The target is an RNase H family protein from Bacillaceae, or possibly one domain of it. The site is a largely hydrophobic patch formed by two helices, a strand and their adjoining loops, with a polar rim along one side. The binder is a helical miniprotein of 75 residues.

Target sequence: MNVAIYTDGSCLNNGQPDASAGWAVVIKGDIKTTISGKLPGEKQTNNRAELFGLLKALEWVKNHPEAKAAIYSDSKIAIDGLLGDSQRKANRDIWVDIEQICPDIASQLIIVQHVDREENKEADELARKAANALLIFN

Starting binder: MDPEERDIRRILVDQLERYFDRPGSLRFLLRMFARNLARDNSRITRYAEELLKLAEAGKIDEGRIVIAKLRAEVQ

Predicted starting complex, target first:
């Protein structure tokens, strides 16, 4: 089962006290679905939302052990951090979860690659809607 | 989907060149490379194993020579 997974994060009022962030995962290929939500926790930043979206994509891959996945993000920090590990000092809580998943799913990953924002528009729109969402019951 | 994977092998070699001097990162990249691209190509598998040993030994120049051989195999 082959899928392409596009991830993104979005943060309204980034850098302001009232910042509100959201994340999205768009899955295309043999399975077509989307996952999105508000960024949990008090720290609401664009970089955290993008990393959390990446985490949710990796969790999806772990929960689908027969899947082979290409993962795309327009966040150079997320991609360089995953591939090069040099960007992992900030947001350690999210990186710890990513680091625990990656060894288990590395053989399921076809590629992990940066894409330009214009190639990531659906994920961007869903992340922005999630950042703007009103209170919802989980 | 398709052939953004059409040159997945070339892209992975480009990533190896970019991140080779980071041994932890190289092991992650080599797992992806070996399992997704090496299929029935035993020469690519041997070069990937050699590259891991060279990276662990800190032999960067020798590693770059192996990366050049990998690029020739995936073209």
């Amino acid at each position: 089962m082959n899928v392409a997974i596009y991830t993104d994060g979005s943060c309204l009022n980034n850098g302001q006290p009232d910042a509100s962030a959201g994340w999205a995962v768009v899955i295309k290929g043999d399975i077509k679905t989307t996952i999105s939500g508000k960024l949990p926790g008090e720290k609401q930043t664009n970089n955290r939302a993008e990393l959390f979206g990446l985490l949710k994509a990796l969790e999806w891959v772990k929960n689908h052990p027969e899947a082979k996945a290409a993962i795309y993000s327009d966040s150079k920090i997320a991609i360089d951090g995953l591939l090069g590990d040099s960007q992992r000092k900030a947001n350690r809580d999210i990186w710890v979860d990513i680091e625990q998943i990656c060894p288990d799913i590395a053989s399921q990953l076809i590629i992990v690659q940066h894409v330009d924002r214009e190639e990531n528009k659906e994920a961007d729109e869903l992340a922005r809607k999630a950042a703007n969402a009103l209170l919802i019951f989980n | 989907m398709d052939p953004e994977e059409r040159d997945i092998r070339r892209i992975l070699v480009d990533q190896l060149e970019r991140y080779f001097d980071r041994p932890g990162s190289l092991r992650f990249l080599l797992r992806m490379f070996a399992r997704n691209l090496a299929r029935d190509n035993s020469r690519i598998t041997r070069y990937a194993e050699e590259l891991l040993k060279l990276a662990e030994a800190g032999k960067i120049d020798e590693g770059r020579i192996v990366i050049a051989k990998l690029r020739a195999e995936v073209q």

All structures here are computed, and the effect of each swap on binding is a model's estimate rather than a measurement. Each mutant is made from, and compared with, the best design so far, called the parent sequence.

At the outset, the binder's first helix runs from the target's Ile110 to its Asp80, while the second covers the target's Leu82, Leu83, Ala106 and Leu109. The turn between them meets the target loop at Gly84 to Ser86.

## Mutant 1: Arg22, Phe28 and Asn36

With isoleucine in place of Arg22, methionine in place of Phe28 and threonine in place of Asn36, the binder is less likely to bind, by the model. In the parent, Arg22 hydrogen-bonds to the target's Gly84 and Ser86, Phe28 sits among its leucines, and Asn36 rests on its Ile110. The mutant cannot be placed reliably, and no single swap can be blamed.

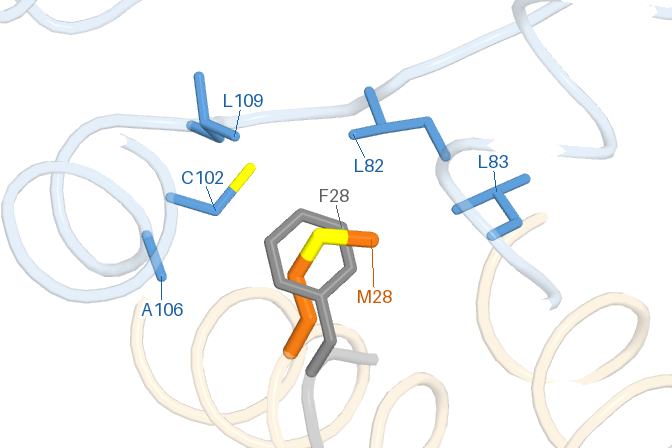
Methionine (orange) in place of Phe28 (gray), with target residues Leu82, Leu83, Cys102, Ala106 and Leu109 in blue. Throughout, dashed lines are the polar contacts of just the one model drawn; the text follows the consensus of the predictions, so the two can differ.

## Mutant 2: Lys53

Arginine in place of Lys53 leaves the modelled chance of binding about the same. The swap keeps a positive charge on the third helix, where neither side chain holds a contact with the target. The parent sequence stays.

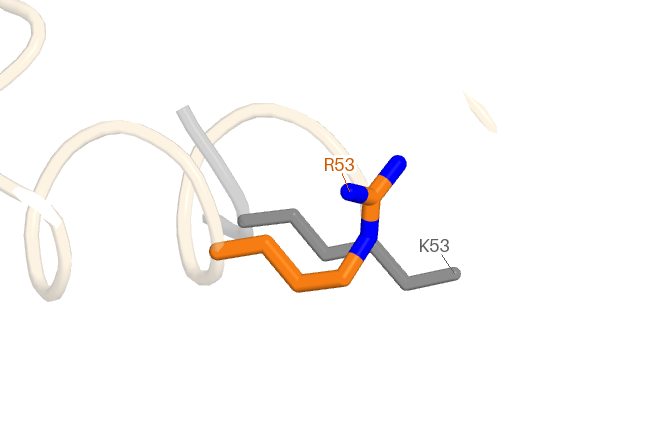
Arginine in place of Lys53, with no target residue near enough to draw.

## Mutant 3: Glu4

Tryptophan in place of Glu4 makes binding about as likely as before, by the model, and is not kept. Neither residue engages the target steadily from this early part of the first helix, so the large ring apparently has nothing to settle against.

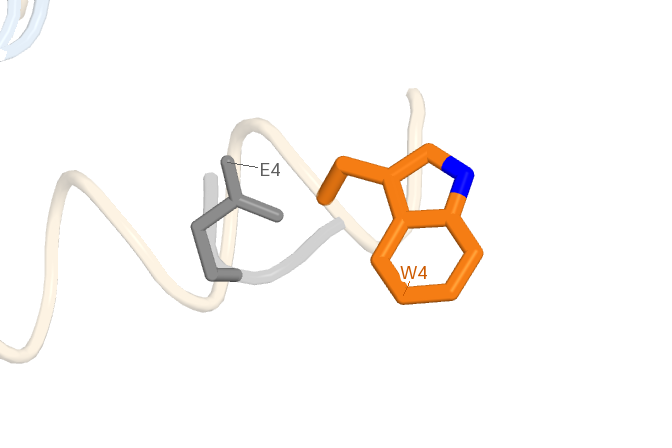
Tryptophan in place of Glu4, with the old binder overlaid on the new pose and no target residue in range.

## Mutant 4: Glu5, Ile11 and Tyr19

Tyrosine in place of Glu5, glutamine in place of Ile11 and phenylalanine in place of Tyr19 together lower the predicted likelihood of binding. Glu5 has no lasting contact, but Ile11 lies against the target's Ile111 and Gln113, and Tyr19 hydrogen-bonds to its Asp80. The new pose is uncertain. Making position 11 polar and removing the hydroxyl at 19 are both plausible costs.

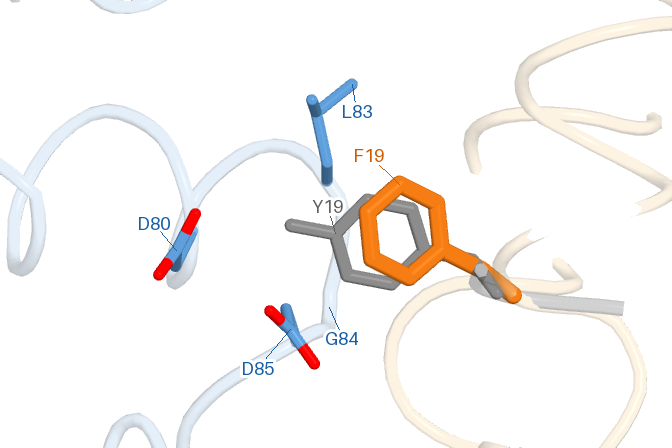
Phenylalanine in place of Tyr19, with the target's Asp80, Leu83, Gly84 and Asp85.

## Mutant 5: Tyr19

Asparagine in place of Tyr19 gives a design far less likely to bind, by the model. Tyrosine does two jobs, bonding to the target's Asp80 while laying its ring over Leu83 and Gly84. No dependable pose emerges with asparagine, which is probably too short to do both.

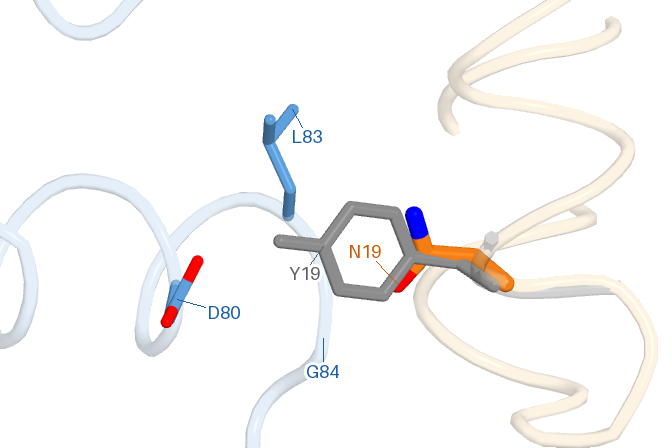
Asparagine in place of Tyr19, overlaid on the earlier pose beside the target's Asp80, Leu83 and Gly84.

## Mutant 6: Met1, Ser25 and Phe28

This mutant has serine in place of Met1, aspartate in place of Ser25 and tryptophan in place of Phe28, and the model finds it much less likely to bind. Met1 makes no stable contact, whereas Ser25 bonds to the backbone of the target's Leu83 and Phe28 occupies the hydrophobic patch. A charge pressed against backbone or an oversized ring could each be responsible, but the swaps come together and the new arrangement is unresolved.

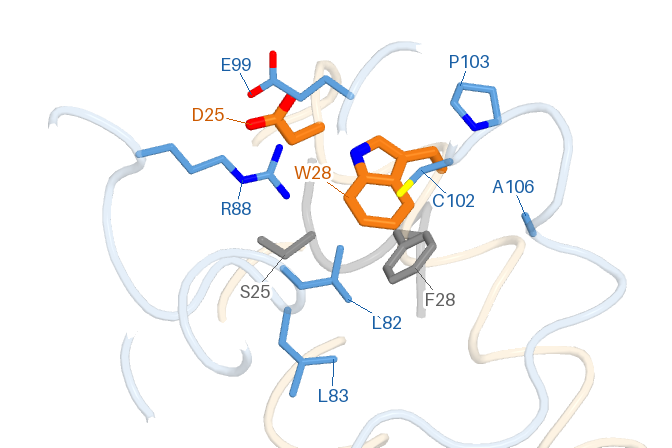
Tryptophan in place of Phe28 and aspartate in place of Ser25, with target residues including Leu82, Leu83, Arg88, Cys102 and Ala106.

## Mutant 7: Met32

With aspartate in place of Met32, the predicted chance of binding falls steeply. Methionine leans on the target's Leu109 from the second helix, and the mutant has no trustworthy pose. Burying a carboxylate against leucine would strip away its water with no polar partner in return, a likely reason for the loss.

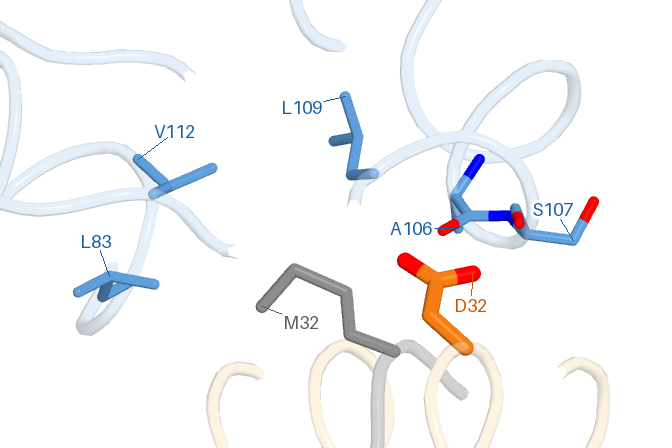
Aspartate in place of Met32, overlaid on the earlier pose with the target's Leu83, Ala106, Ser107, Leu109 and Val112.

## Mutant 8: Arg31

Alanine in place of Arg31 makes the design more likely to bind, by the model. Arginine lies against the target's Ala106, which alanine only grazes. Elsewhere, the binder's Ser25 gains a hydrogen bond to target Arg88, and its Phe28 loses touch with target Leu83. A small, helix-favoring residue may let the helix settle differently, though the contacts give no clear explanation. This becomes the parent sequence.

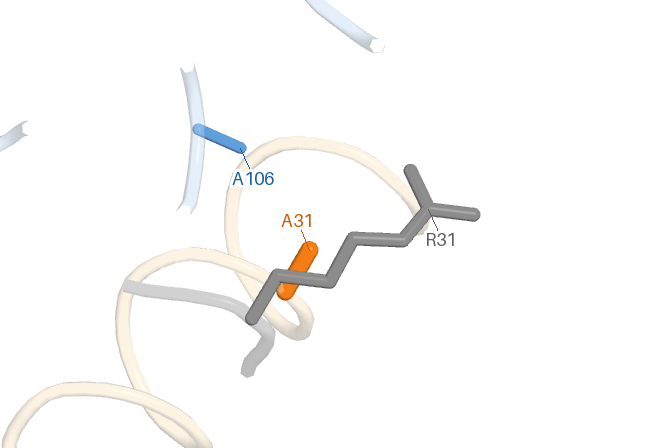
Alanine in place of Arg31, beside the target's Ala106.

## Mutant 9: Ser25

Alanine in place of Ser25 leaves the design less likely to bind, by the model. In the current parent, serine hydrogen-bonds to the target's Gly84 backbone and Arg88. Alanine simply touches target Leu83, while the binder's Tyr19 and Asn36 lose their packing against Asp80 and Ile110 opposite. The methyl group seems to take up room in a polar spot without offering a bond.

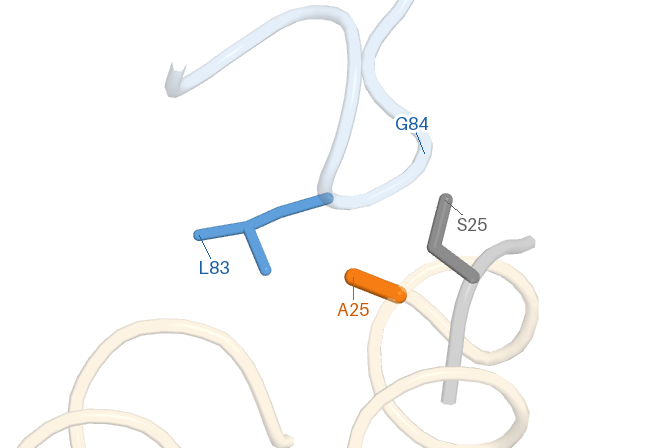
Alanine in place of Ser25, with the old binder overlaid on the new pose near the target's Leu83 and Gly84.

## Mutant 10: Asn36

Given aspartate in place of Asn36, the model considers binding far less likely. Asparagine now bonds to the backbone of the target's Leu109 and rests on Ile110; the mutant cannot be positioned with confidence. Aspartate has nearly the same shape but is charged and lacks the amide donor, so it would probably be a poor partner for a backbone carbonyl.

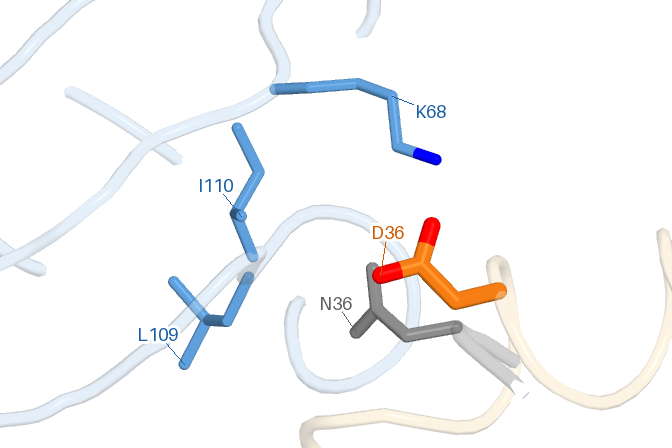
Aspartate in place of Asn36, overlaid on the earlier pose with the target's Lys68, Leu109 and Ile110.

## Mutant 11: Ser25

Methionine in place of Ser25 sharply reduces the computed likelihood of binding. Serine fits closely against the target's Gly84 and bonds to Arg88. Methionine yields no reliable pose, and I suspect its long side chain holds the second helix away from the target loop.

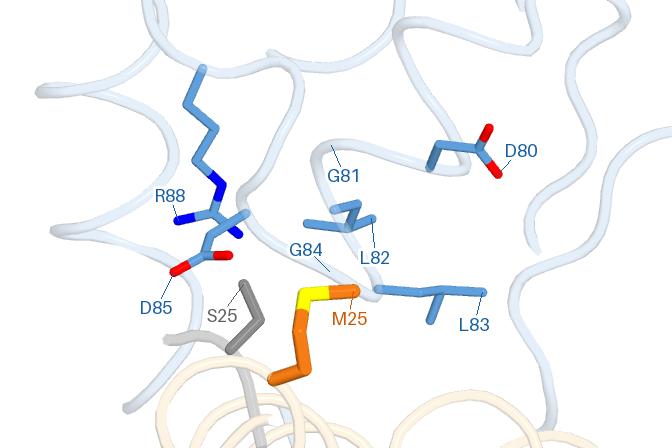
Methionine in place of Ser25, overlaid on the earlier pose with the target's Asp80 through Asp85 and Arg88.

## Mutant 12: Arg22

With glutamate in place of Arg22, the binder is more likely to bind, by the model. In this parent, arginine only brushes the target's Asp85 and Ser86. Glutamate hydrogen-bonds to the backbone of both and to the Ser86 side chain. A carboxylate suits backbone amides and a hydroxyl, and these bonds apparently outweigh the nearby negative charge of Asp85. Glu22 joins Ala31 in the parent sequence.

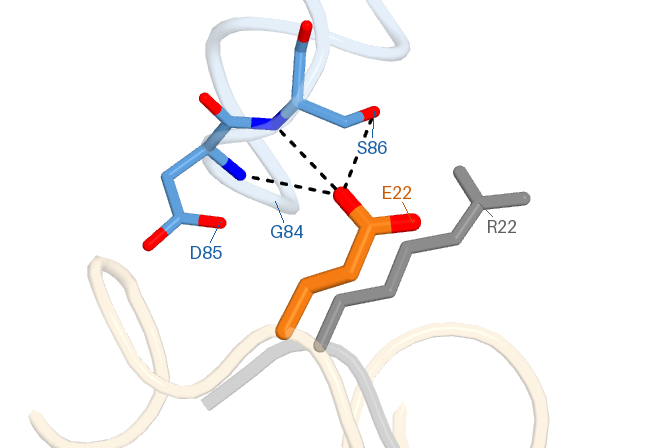
Glutamate in place of Arg22, with the target's Gly84, Asp85 and Ser86.

## Mutant 13: Glu22

Aspartate in place of Glu22 makes binding much less likely in the model. It touches the target's Gly84 and keeps the backbone bond to Asp85, but loses both bonds to Ser86 while remaining near the like charge. The binder's Tyr19 also stops packing against target Asp80, and its Ser25 loses a bond to target Leu82. Since the charge is unchanged, glutamate's extra reach seems to be what matters.

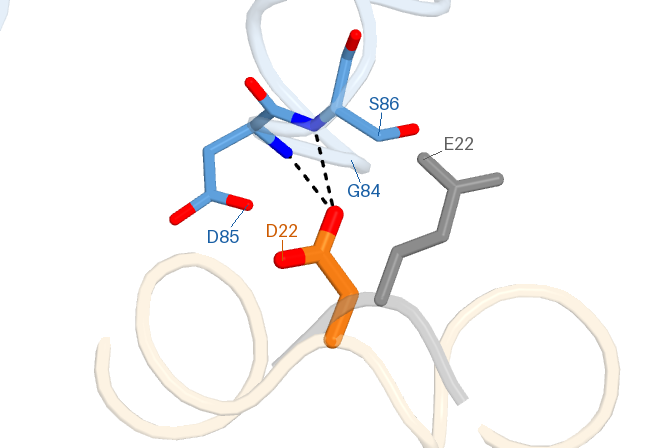
Aspartate in place of Glu22, with the target's Gly84, Asp85 and Ser86.

## Mutant 14: Ser25

A binder with leucine in place of Ser25 is far less likely to bind, by the model. Serine here bonds to the target's Arg88 and to the backbone of Leu82 and Gly84. Leucine's side chain can make none of those bonds, and no convincing pose appears. As with methionine, crowding is the likely trouble.

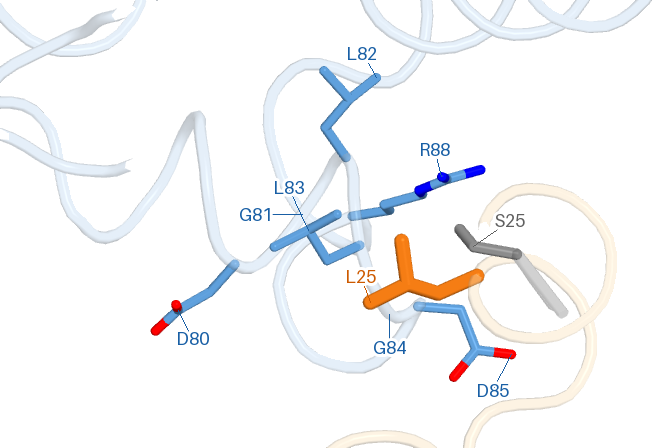
Leucine in place of Ser25, overlaid on the earlier pose with the target's Asp80 through Asp85 and Arg88.

## Mutant 15: Gln15, Glu22 and Leu29

Combining methionine in place of Gln15, asparagine in place of Glu22 and valine in place of Leu29 greatly lowers the predicted chance of binding. In the parent, Gln15 bonds to the target's Val112 backbone, Glu22 holds its loop, and both Gln15 and Leu29 touch its Leu83. The mutant's placement is unclear, and any of these swaps could contribute.

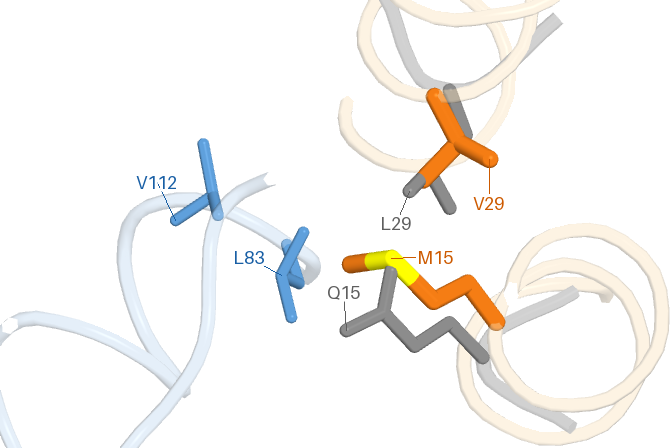
Methionine in place of Gln15 and valine in place of Leu29, overlaid on the earlier pose with the target's Leu83 and Val112.

## Mutant 16: Ser25, Met32 and Arg35

Glycine in place of Ser25, isoleucine in place of Met32 and serine in place of Arg35 together make binding more likely, by the model. Glycine trades serine's contacts for a backbone-to-backbone hydrogen bond with the target's Gly84. Isoleucine keeps methionine's contact with target Leu109 but gives up Ile111 and Val112. Ser35 still touches target Ser107, moves its backbone partner from Ser107 to Leu109, and removes a positive charge from beside target Lys68.

Elsewhere, the binder's Leu12 now reaches target Ile111, and its Phe28 gains target Leu83 and Val112. Its Glu22 loses the bond to the target's Ser86 backbone, and its Leu29 leaves target Leu83. A closer approach and less repulsion could explain the gain, but no swap can be credited alone. All three enter the parent sequence.

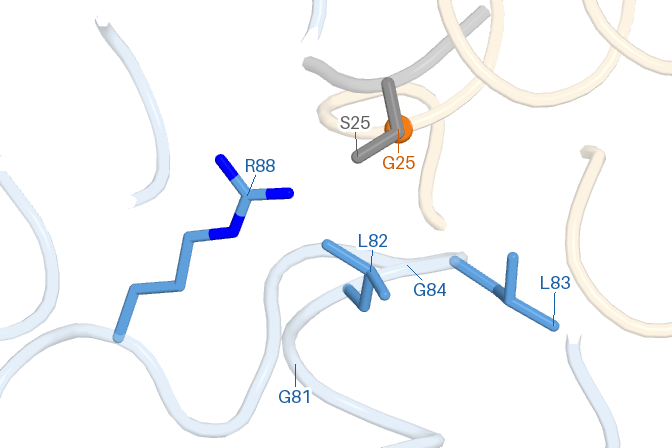
Glycine in place of Ser25, with the target's Gly81 through Gly84 and Arg88.

## Mutant 17: Leu16

With histidine in place of Leu16, the design is less likely to bind, by the model. Neither residue stays in contact with the target. The binder's Leu12 loses target Ile111, while its Glu22 regains bonds to the target's Asp85 and Ser86 backbone and its Leu29 returns to target Leu83. These mixed changes do not explain the result; histidine may disturb the binder's own packing.

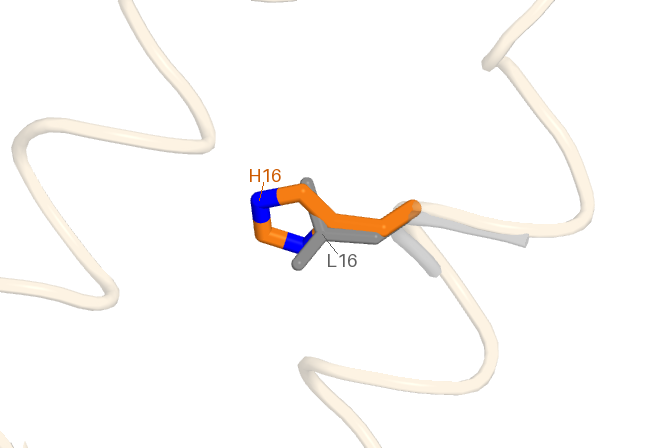
Histidine in place of Leu16, with no target residue close enough to show.

## The resulting design

The best design is mutant 16, which differs from the start by Glu22, Gly25, Ala31, Ile32 and Ser35. By the model it is far more likely to bind than the starting binder, and its interface is predicted with confidence.

Final binder: MDPEERDIRRILVDQLERYFDEPGGLRFLLAIFASNLARDNSRITRYAEELLKLAEAGKIDEGRIVIAKLRAEVQ

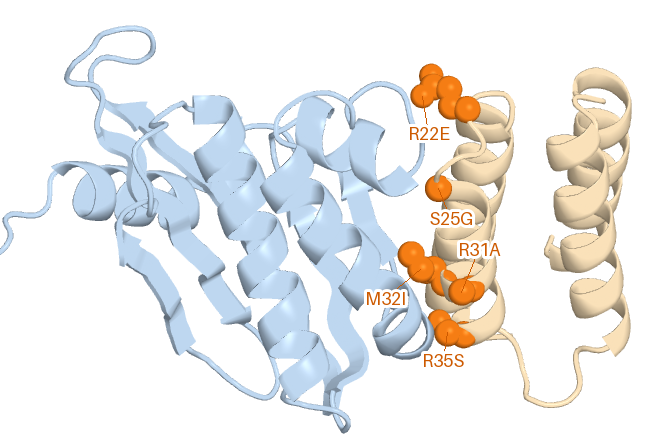
The whole final complex, with the target pale blue, the binder pale orange and the side chains that differ from the start as orange spheres.

The predictions favor a hydrophobic center ringed by hydrogen bonds, many of them to target backbone. At the center, the binder's Phe28 and a nonpolar residue at 32 cover the target's leucine patch, while its Ile8, Ile11 and Leu12 lie along target Ile110 and Ile111. Around them, the binder's Gln15, Ser35 and Asn36 bond to the target backbone between Leu109 and Val112. Single swaps support the tyrosine at binder position 19, glutamate's reach at 22, alanine over arginine at 31 and the neutral amide at 36. Position 25 does best with serine or, alongside Ile32 and Ser35, glycine.

On the binder, the predictions argue against alanine and especially bulky residues at 25, shorter side chains at 19 or 22, and aspartate at 32 or 36. The swaps tried alone outside the interface bring no predicted gain, and the one at Leu16 carries a cost.